# Nanobody variants against a Spirochaetaceae glutaredoxin domain-containing protein

The target was a glutaredoxin domain-containing protein from Spirochaetaceae: MSYIESVDYKKVEGSKTKPALRVYALSTCAFCEKAMNFLKEHEYAYEYLFMDLIDREVKKSIKAELKEKHGSIPLFPLLVVDGEQAVSGFTEEKWRELLDIE

The starting nanobody, numbered sequentially rather than by an antibody scheme, was: EVQLQASGGGFVQPGGSLRLSCAASGYDSDGYIMGWFRQAPGKEREFVSAIRSFRGVATYYADSVKGRFTISRDNSKNTVYLQMNSLRAEDTATYYCAPTEIGPDGEVEPPFDYWGQGTQVTVSS

Backbone model:
């Protein structure tokens, strides 16, 4: 069982339940807040995890697994779409492109 | 592409001063906690100082540098500075900057596996 699937993500309701969205964030990161507000404004359902608030060893395992699966990830937030495609850091332009908005 | 460029290192006598710069590009660093770390030969990388520039300014220092080092940020240049005064031989190290986080136990860590190039500080008599 992977560490990514072993943690309790917080869920945010939204009318757009596809694609499945997962946000890896820091509770102290202003761009993480902006990113999640962006998802909320566009009515996406998503789940998120604050990496700075979980057990240190679990965090290290999740970081390693995410890096192996998605490559180098220098910034939070990390958006993962349908468990496959990932974008590191928030810009509205890149997240619109990834989510095919407009 | 995210890039962090640390610079300003050099050779200095004990008691001297240096000012390090960390220029960020490819992202806006003022939404993150930015940290300075250092690694001496044969030792593990250790935390030096950090600055939060959003929701009010907060600064953090390792006990070994308090009162001697000052971290600051130029909001207009996406650049963080570390003013190092009263330098000692034990401050000799390669200095790195990185976005960082503060965990629930107060431990400071960079977000992921990105450190950029460091700048060498050598304090010798």
């Amino acid at each position: 069982m992977s560490y990514i699937e072993s943690v309790d993500y917080k869920k945010v309701e939204g009318s757009k339940t596809k694609p499945a969205l997962r946000v890896y964030a820091l509770s102290t990161c202003a761009f993480c807040e902006k990113a999640m507000n962006f998802l909320k404004e566009h009515e996406y359902a998503y789940e998120y995890l604050f990496m700075d608030l979980i057990d240190r060893e679990v965090k290290k395992s999740i970081k390693a697994e995410l890096k192996e699966k998605h490559g180098s990830i220098p910034l939070f937030p990390l958006l993962v779409v349908d468990g496959e495609q990932a974008v590191s850091g928030f810009t509205e332009e890149k997240w619109r492109e990834l989510l095919d908005i407009e | 592409e995210v890039q962090l460029q640390a610079s300003g290192g050099g050779f200095v006598q004990p008691g001297g001063s240096l000012r390090l710069s960390c220029a960020a590009s490819g992202y806006d660093s003022d939404g993150y906690i930015m940290g300075w770390f250092r690694q001496a030969p044969g030792k593990e990388r250790e935390f030096v100082s950090a600055i939060r520039s959003f929701r009010g300014v907060a600064t953090y220092y390792a006990d070994s540098v308090k009162g001697r080092f000052t971290i600051s940020r130029d909001n207009s240049k996406n650049t963080v500075y570390l003013q190092m005064n009263s330098l000692r031989a034990e401050d000799t190290a390669t200095y790195y900057c990185a976005p960082t986080e503060i965990g629930p136990d107060g431990e400071v860590e960079p977000p992921f596996d990105y450190w950029g190039q460091g700048t060498q500080v050598t304090v010798s008599s």

All structures and effects on binding described here were predicted by computer, and none was measured at the bench.

## CDR3 and its contacts with helix and loop

The first variant combined E109D and P111S in the binder's CDR3. Glu109 had formed salt bridges with target Arg56 and Lys59, while Pro111 had rested on target Phe76 and hydrogen-bonded through its backbone to target Lys63. The modelled interface improved, and this variant became the template, the design on which further substitutions were made. Asp109 and Ser111 kept those contacts, and binder Phe112 gained one with target Pro74. A shorter acid or a freer backbone may have let the loop settle, but this variant could not separate the two.

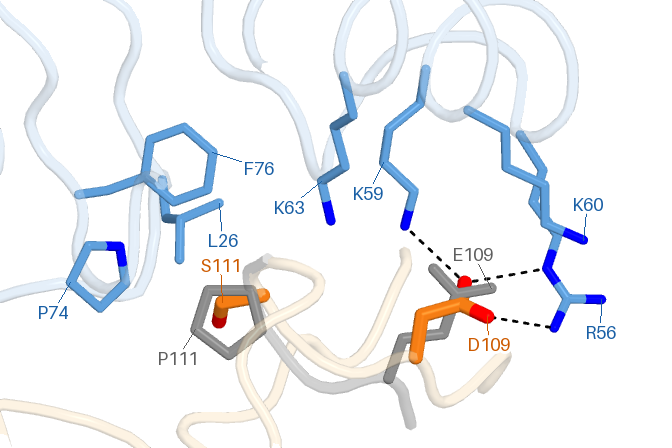
E109D and P111S near target Arg56, Lys59, Lys63 and Phe76, with old side chains in gray, new ones in orange and target residues in blue. Here and below, any dashes link polar atoms that lie close in one sampled model; only those that persist from model to model count as bonds in the text.

P99D replaced a CDR3 proline that had only grazed target Pro74 and Leu75. The modelled interface deteriorated, so Pro99 stayed. Aspartate made the same faint contacts, while binder Pro104 gained packing on target Leu53 and binder Glu107 lost its packing on target Arg56. A charge probably suited these nonpolar neighbours poorly, and the proline may also have helped shape the loop.

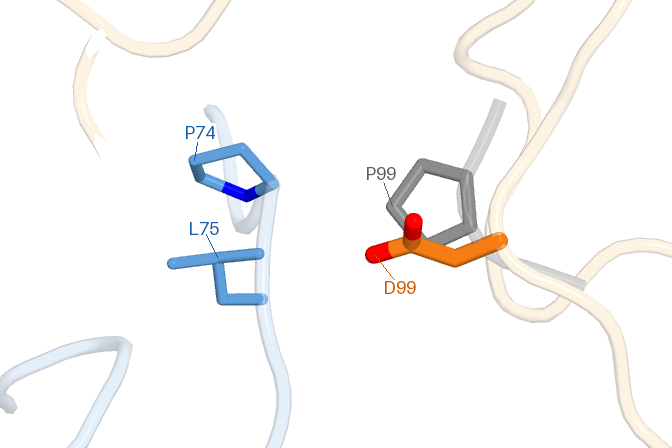
P99D beside target Pro74 and Leu75.

Next came Y27F in CDR1 together with D109A. Tyr27 had lain against target Leu75, and Asp109 had paired with target Arg56 and Lys59. With both changes the modelled interface deteriorated, and neither was kept. Phe27 still met Leu75, but Ala109 made no lasting contact, and binder Phe112 came away from target Pro74. The missing salt bridges seemed the likelier cause, although loss of the tyrosine hydroxyl could have contributed.

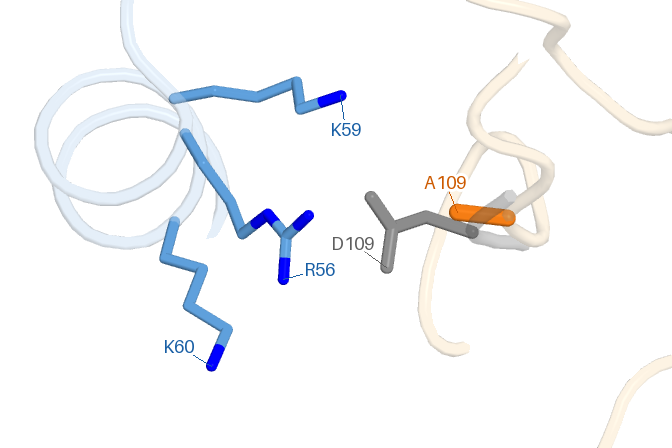
D109A with target Arg56, Lys59 and Lys60.

## Around target Thr28, Arg56 and Leu75

I33T in CDR1 was paired with A58T in CDR2. Ile33 had packed against target Thr28, whereas Ala58 had no consistent partner. The modelled interface was essentially unchanged, and the template was retained. Thr33 only brushed Thr28 and Thr58 stayed out of contact, but binder Arg52 now leaned on Thr28, perhaps making up for the smaller side chain at position 33.

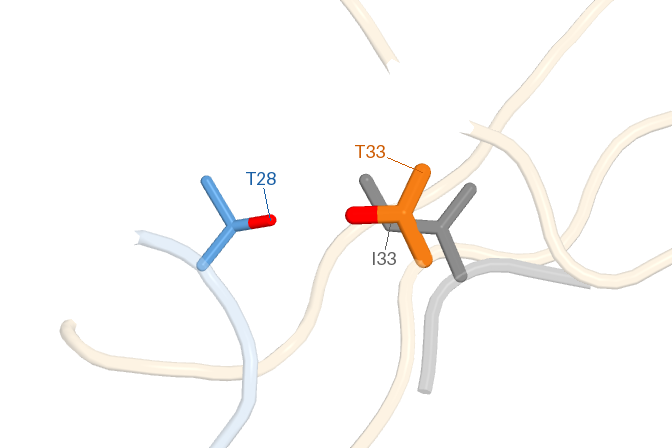
I33T next to target Thr28.

V108W and D109Y put adjacent aromatic residues into CDR3. Val108 had just reached target Arg56, and Asp109 had held its salt bridges to that arginine and target Lys59. The pair was dropped because the modelled interface deteriorated. Trp108 found no stable contact. Tyr109 lay against Arg56 and hydrogen-bonded to it, but the salt bridges were gone, as was the packing of binder Glu107 on Arg56. A neutral hydrogen bond was plausibly a poor exchange for charge pairing.

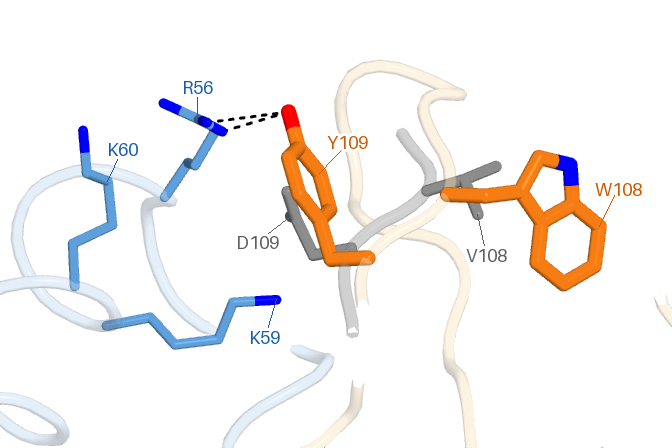
V108W and D109Y near target Arg56, Lys59 and Lys60.

Another variant joined Y27W in CDR1 to I102N in CDR3. Tyr27 had sat on target Leu75, and Ile102 had made marginal contact with target Asp52. The modelled interface deteriorated, leaving the template as it was. Trp27 still sat on Leu75, Asn102 skimmed target Thr28 and Asp52, and binder Glu107 stopped packing against target Arg56. The larger ring found no new partner, but the contacts did not show which substitution was responsible.

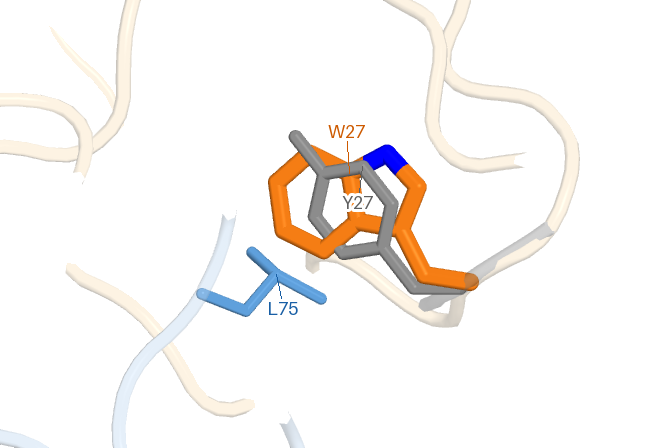
Y27W beside target Leu75.

I33A and E101D each shortened a side chain. Ile33 in CDR1 had touched target Thr28, while Glu101 in CDR3 had packed against target Leu26 and formed salt bridges with target Lys59 and Lys63. Here the modelled interface deteriorated, and both were discarded. Asp101 kept the glutamate's partners, but Ala33 lost Thr28. Binder Tyr32 and Pro104 gained packing on target Phe76 and Leu53, respectively, while binder Phe112 lost target Pro74. Either lost packing or poorer salt-bridge geometry could have been the cost.

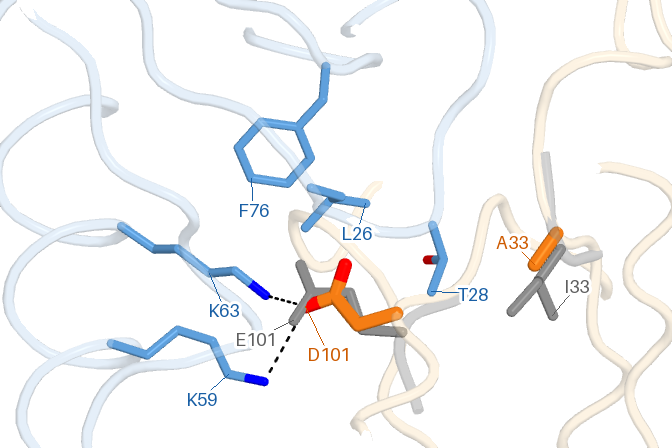
I33A and E101D among target Leu26, Thr28, Lys59 and Lys63.

D109W changed only the aspartate that had bridged target Arg56 and Lys59. On its own it made the modelled interface deteriorate, so Asp109 remained. Tryptophan packed against Arg56 without any salt bridge, and binder Glu107 lost its packing there. This variant isolated position 109 and agreed with those carrying alanine or tyrosine: the basic patch appeared to favor a negative charge over a neutral side chain, whether small or large.

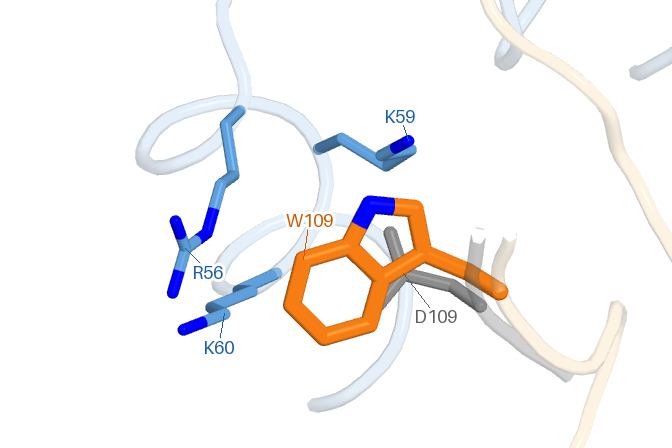
D109W with target Arg56, Lys59 and Lys60.

## The target's Pro74 loop and Ala30 helix

F112N exchanged a CDR3 phenylalanine, which had rested on target Pro74, for a small polar residue. The modelled interface improved, and Asn112 entered the template. It kept the packing on Pro74 and added a hydrogen bond to that residue's backbone. Proline has a nonpolar ring, but its backbone carbonyl can accept a hydrogen bond. The asparagine amide could donate one where a phenyl ring could not, which probably explained the gain.

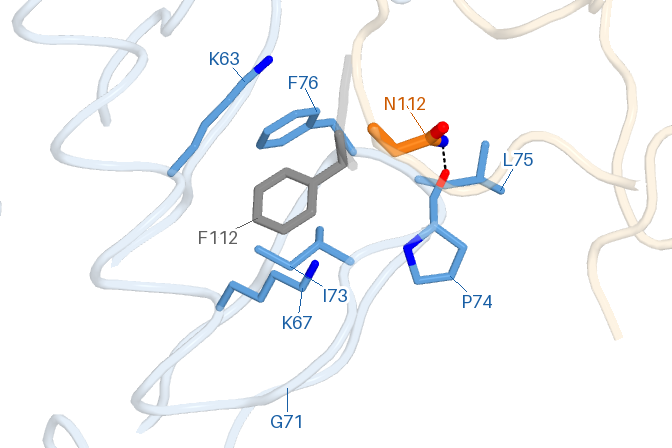
F112N beside target Ile73, Pro74, Leu75 and Phe76.

G31H and G103K gave side chains to two glycines. Gly31 in CDR1 had formed a backbone-to-backbone hydrogen bond with target Ala30, and Gly103 in CDR3 had lightly touched target Asp52. The modelled interface deteriorated sharply, and the variant was set aside. The binder could not be placed reliably on the target, so there were no new contacts to interpret. One or both sites may have needed glycine's small size or backbone freedom.

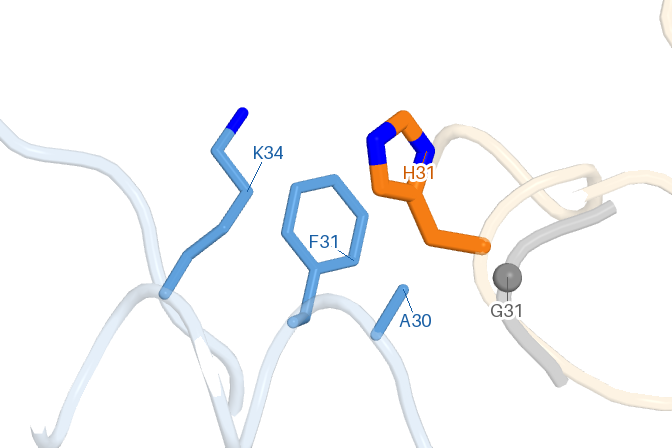
G31H near target Ala30, Phe31 and Lys34.

S111P and N112F restored two starting residues in CDR3. The Ser111 backbone had hydrogen-bonded to target Lys63, and Asn112 had both touched target Pro74 and bonded to its backbone. A large deterioration of the modelled interface followed, and the template stood. Pro111 had no persistent contact, Phe112 lay against target Lys63, Ile73 and Phe76, and binder Asp113 gained packing on target Lys67. Both hydrogen bonds were gone. The loss exceeded the earlier gain from F112N alone, suggesting that Ser111 also mattered.

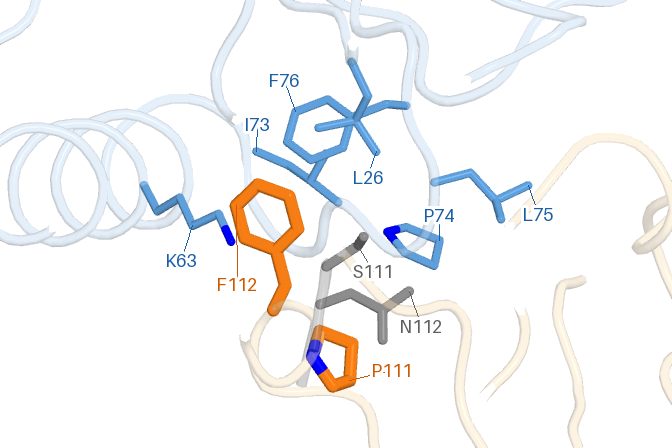
S111P and N112F among target Lys63, Ile73, Pro74 and Phe76.

N112F was then combined with D28P in CDR1. Asp28 had packed against target Phe31, and Asn112 had engaged target Pro74. The modelled interface deteriorated, and neither substitution was adopted. Pro28 preserved the contact with Phe31, while Phe112 again traded the hydrogen bond for packing on target Lys63, Ile73 and Phe76. That trade could have accounted for the result, leaving the proline's own effect uncertain.

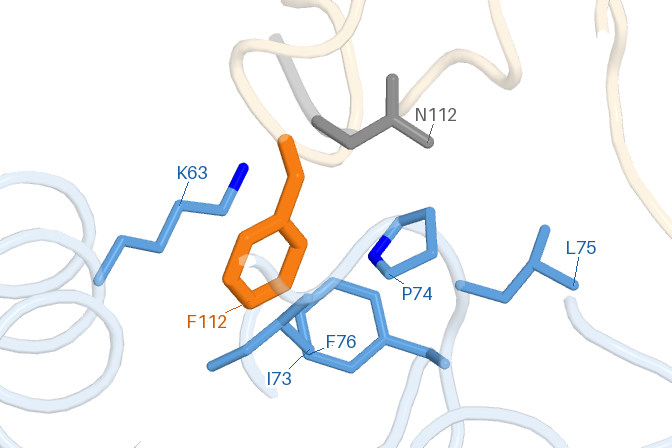
N112F, from the variant with D28P, near target Lys63, Ile73, Pro74 and Phe76.

A further pairing put N112F with I33T, altering the binder residues that had contacted target Pro74 and Thr28, respectively. The template stayed in place, as the modelled interface deteriorated. Thr33 scarcely reached Thr28, and Phe112 settled on target Lys63, Ile73 and Phe76. Every return to phenylalanine had fared worse, consistent with the bond to the Pro74 backbone being worth more than aromatic packing.

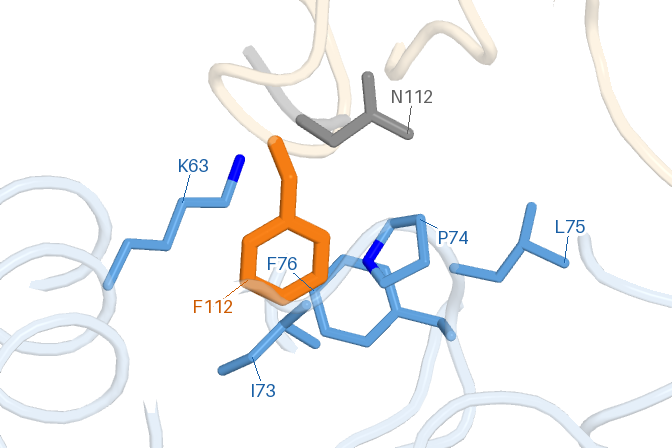
N112F, from the variant with I33T, near target Lys63, Ile73, Pro74 and Phe76.

## CDR1 and CDR2 beside target Phe31 and Glu33

D28S and I33T both lay in CDR1, where Asp28 had met target Phe31 and Ile33 had met target Thr28. Together they improved the modelled interface, and both were carried into the template. Ser28 stayed against Phe31 and Thr33 only grazed Thr28, while binder Arg52 gained packing on Thr28 and binder Phe54 on target Glu33. Removing a charge beside an aromatic ring may have helped. I33T had brought no evident gain in its earlier pairings, which pointed toward D28S, but that substitution was never tested alone.

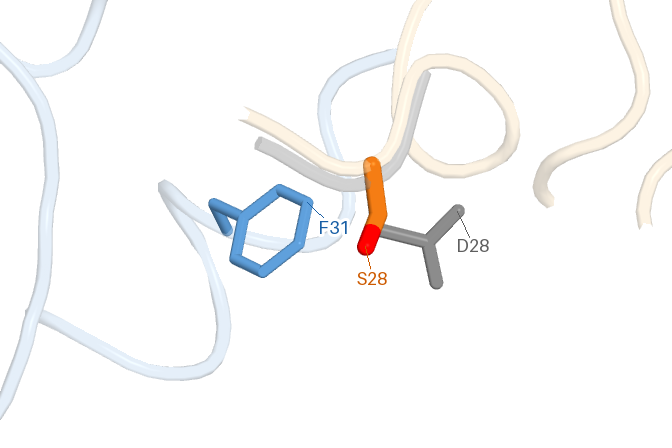
D28S next to target Phe31.

G31N altered the CDR1 glycine whose backbone had bonded to that of target Ala30. The modelled interface deteriorated, and Gly31 was kept. Yet Asn31 preserved that bond, packed against target Ala30 and Phe31, and added a hydrogen bond to target Lys34, so the contacts did not explain the result. A side chain here may have strained the loop, which would also fit the variant containing histidine.

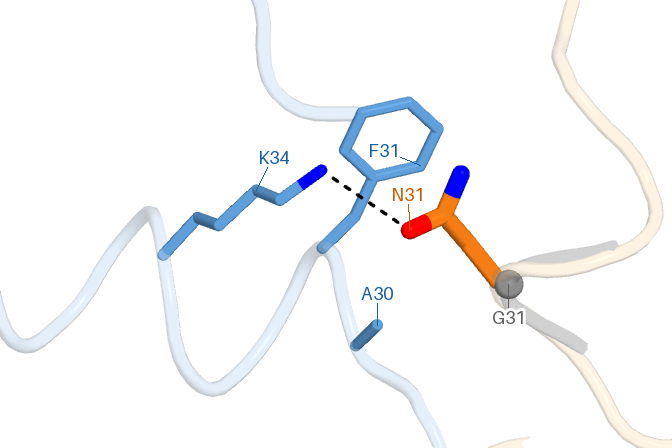
G31N with target Ala30, Phe31 and Lys34.

R55K swapped one basic residue for another in CDR2, where Arg55 had formed a salt bridge with target Glu33. The modelled interface held about level, and the template kept its arginine. Lys55 lost the bridge and made only glancing contact with target Ser27. This charge pair apparently contributed little, unlike those at binder position 109.

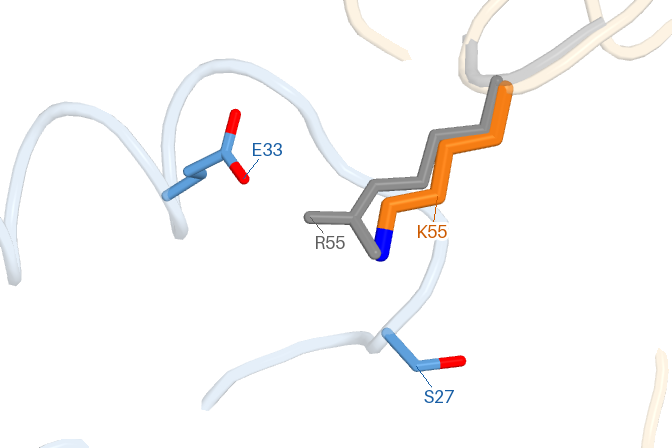
R55K near target Ser27 and Glu33.

## The whole interface

The best design carried D28S, I33T, E109D, P111S and F112N. Its modelled interface had improved greatly over the start, and it was predicted with moderate confidence.

Its sequence was: EVQLQASGGGFVQPGGSLRLSCAASGYSSDGYTMGWFRQAPGKEREFVSAIRSFRGVATYYADSVKGRFTISRDNSKNTVYLQMNSLRAEDTATYYCAPTEIGPDGEVDPSNDYWGQGTQVTVSS

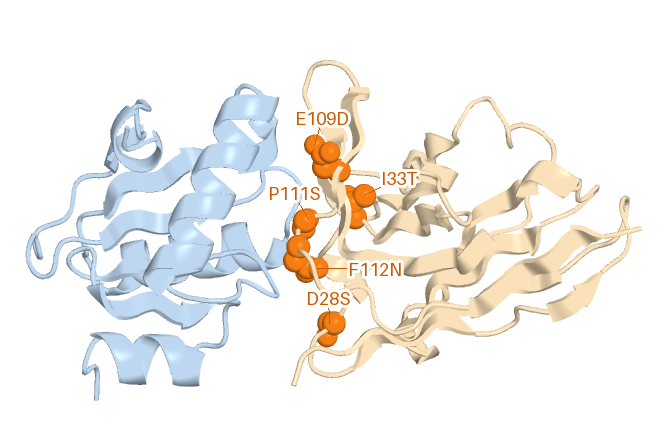
The final complex, with the target in pale blue, the binder in pale orange and side chains that differ from the start as orange spheres.

The predictions favored an acidic CDR3 facing the target's basic residues: binder Asp109 with Arg56 and Lys59, binder Glu101 with Lys59 and Lys63, and binder Asp113 with Lys67. Of these, position 109 gave the clearest evidence that charge mattered. They also favored small polar residues nearby, namely asparagine at 112 to bond with the backbone of target Pro74, and probably serine at 111.

In CDR1, the favored arrangement had Tyr27 against target Leu75, glycine at 31 beside target Ala30 and, less certainly, serine at 28 against target Phe31. Binder Tyr32 and Phe54 supplied aromatic packing around target Cys29, though neither was varied. Threonine was tolerated at binder position 33, as was lysine at 55.

The predictions argued against neutralizing binder position 109, placing aspartate at 99, returning phenylalanine to 112 or adding a side chain at 31. No variant that introduced a larger aromatic residue improved the modelled interface, and extra contacts alone were a poor guide to the outcome.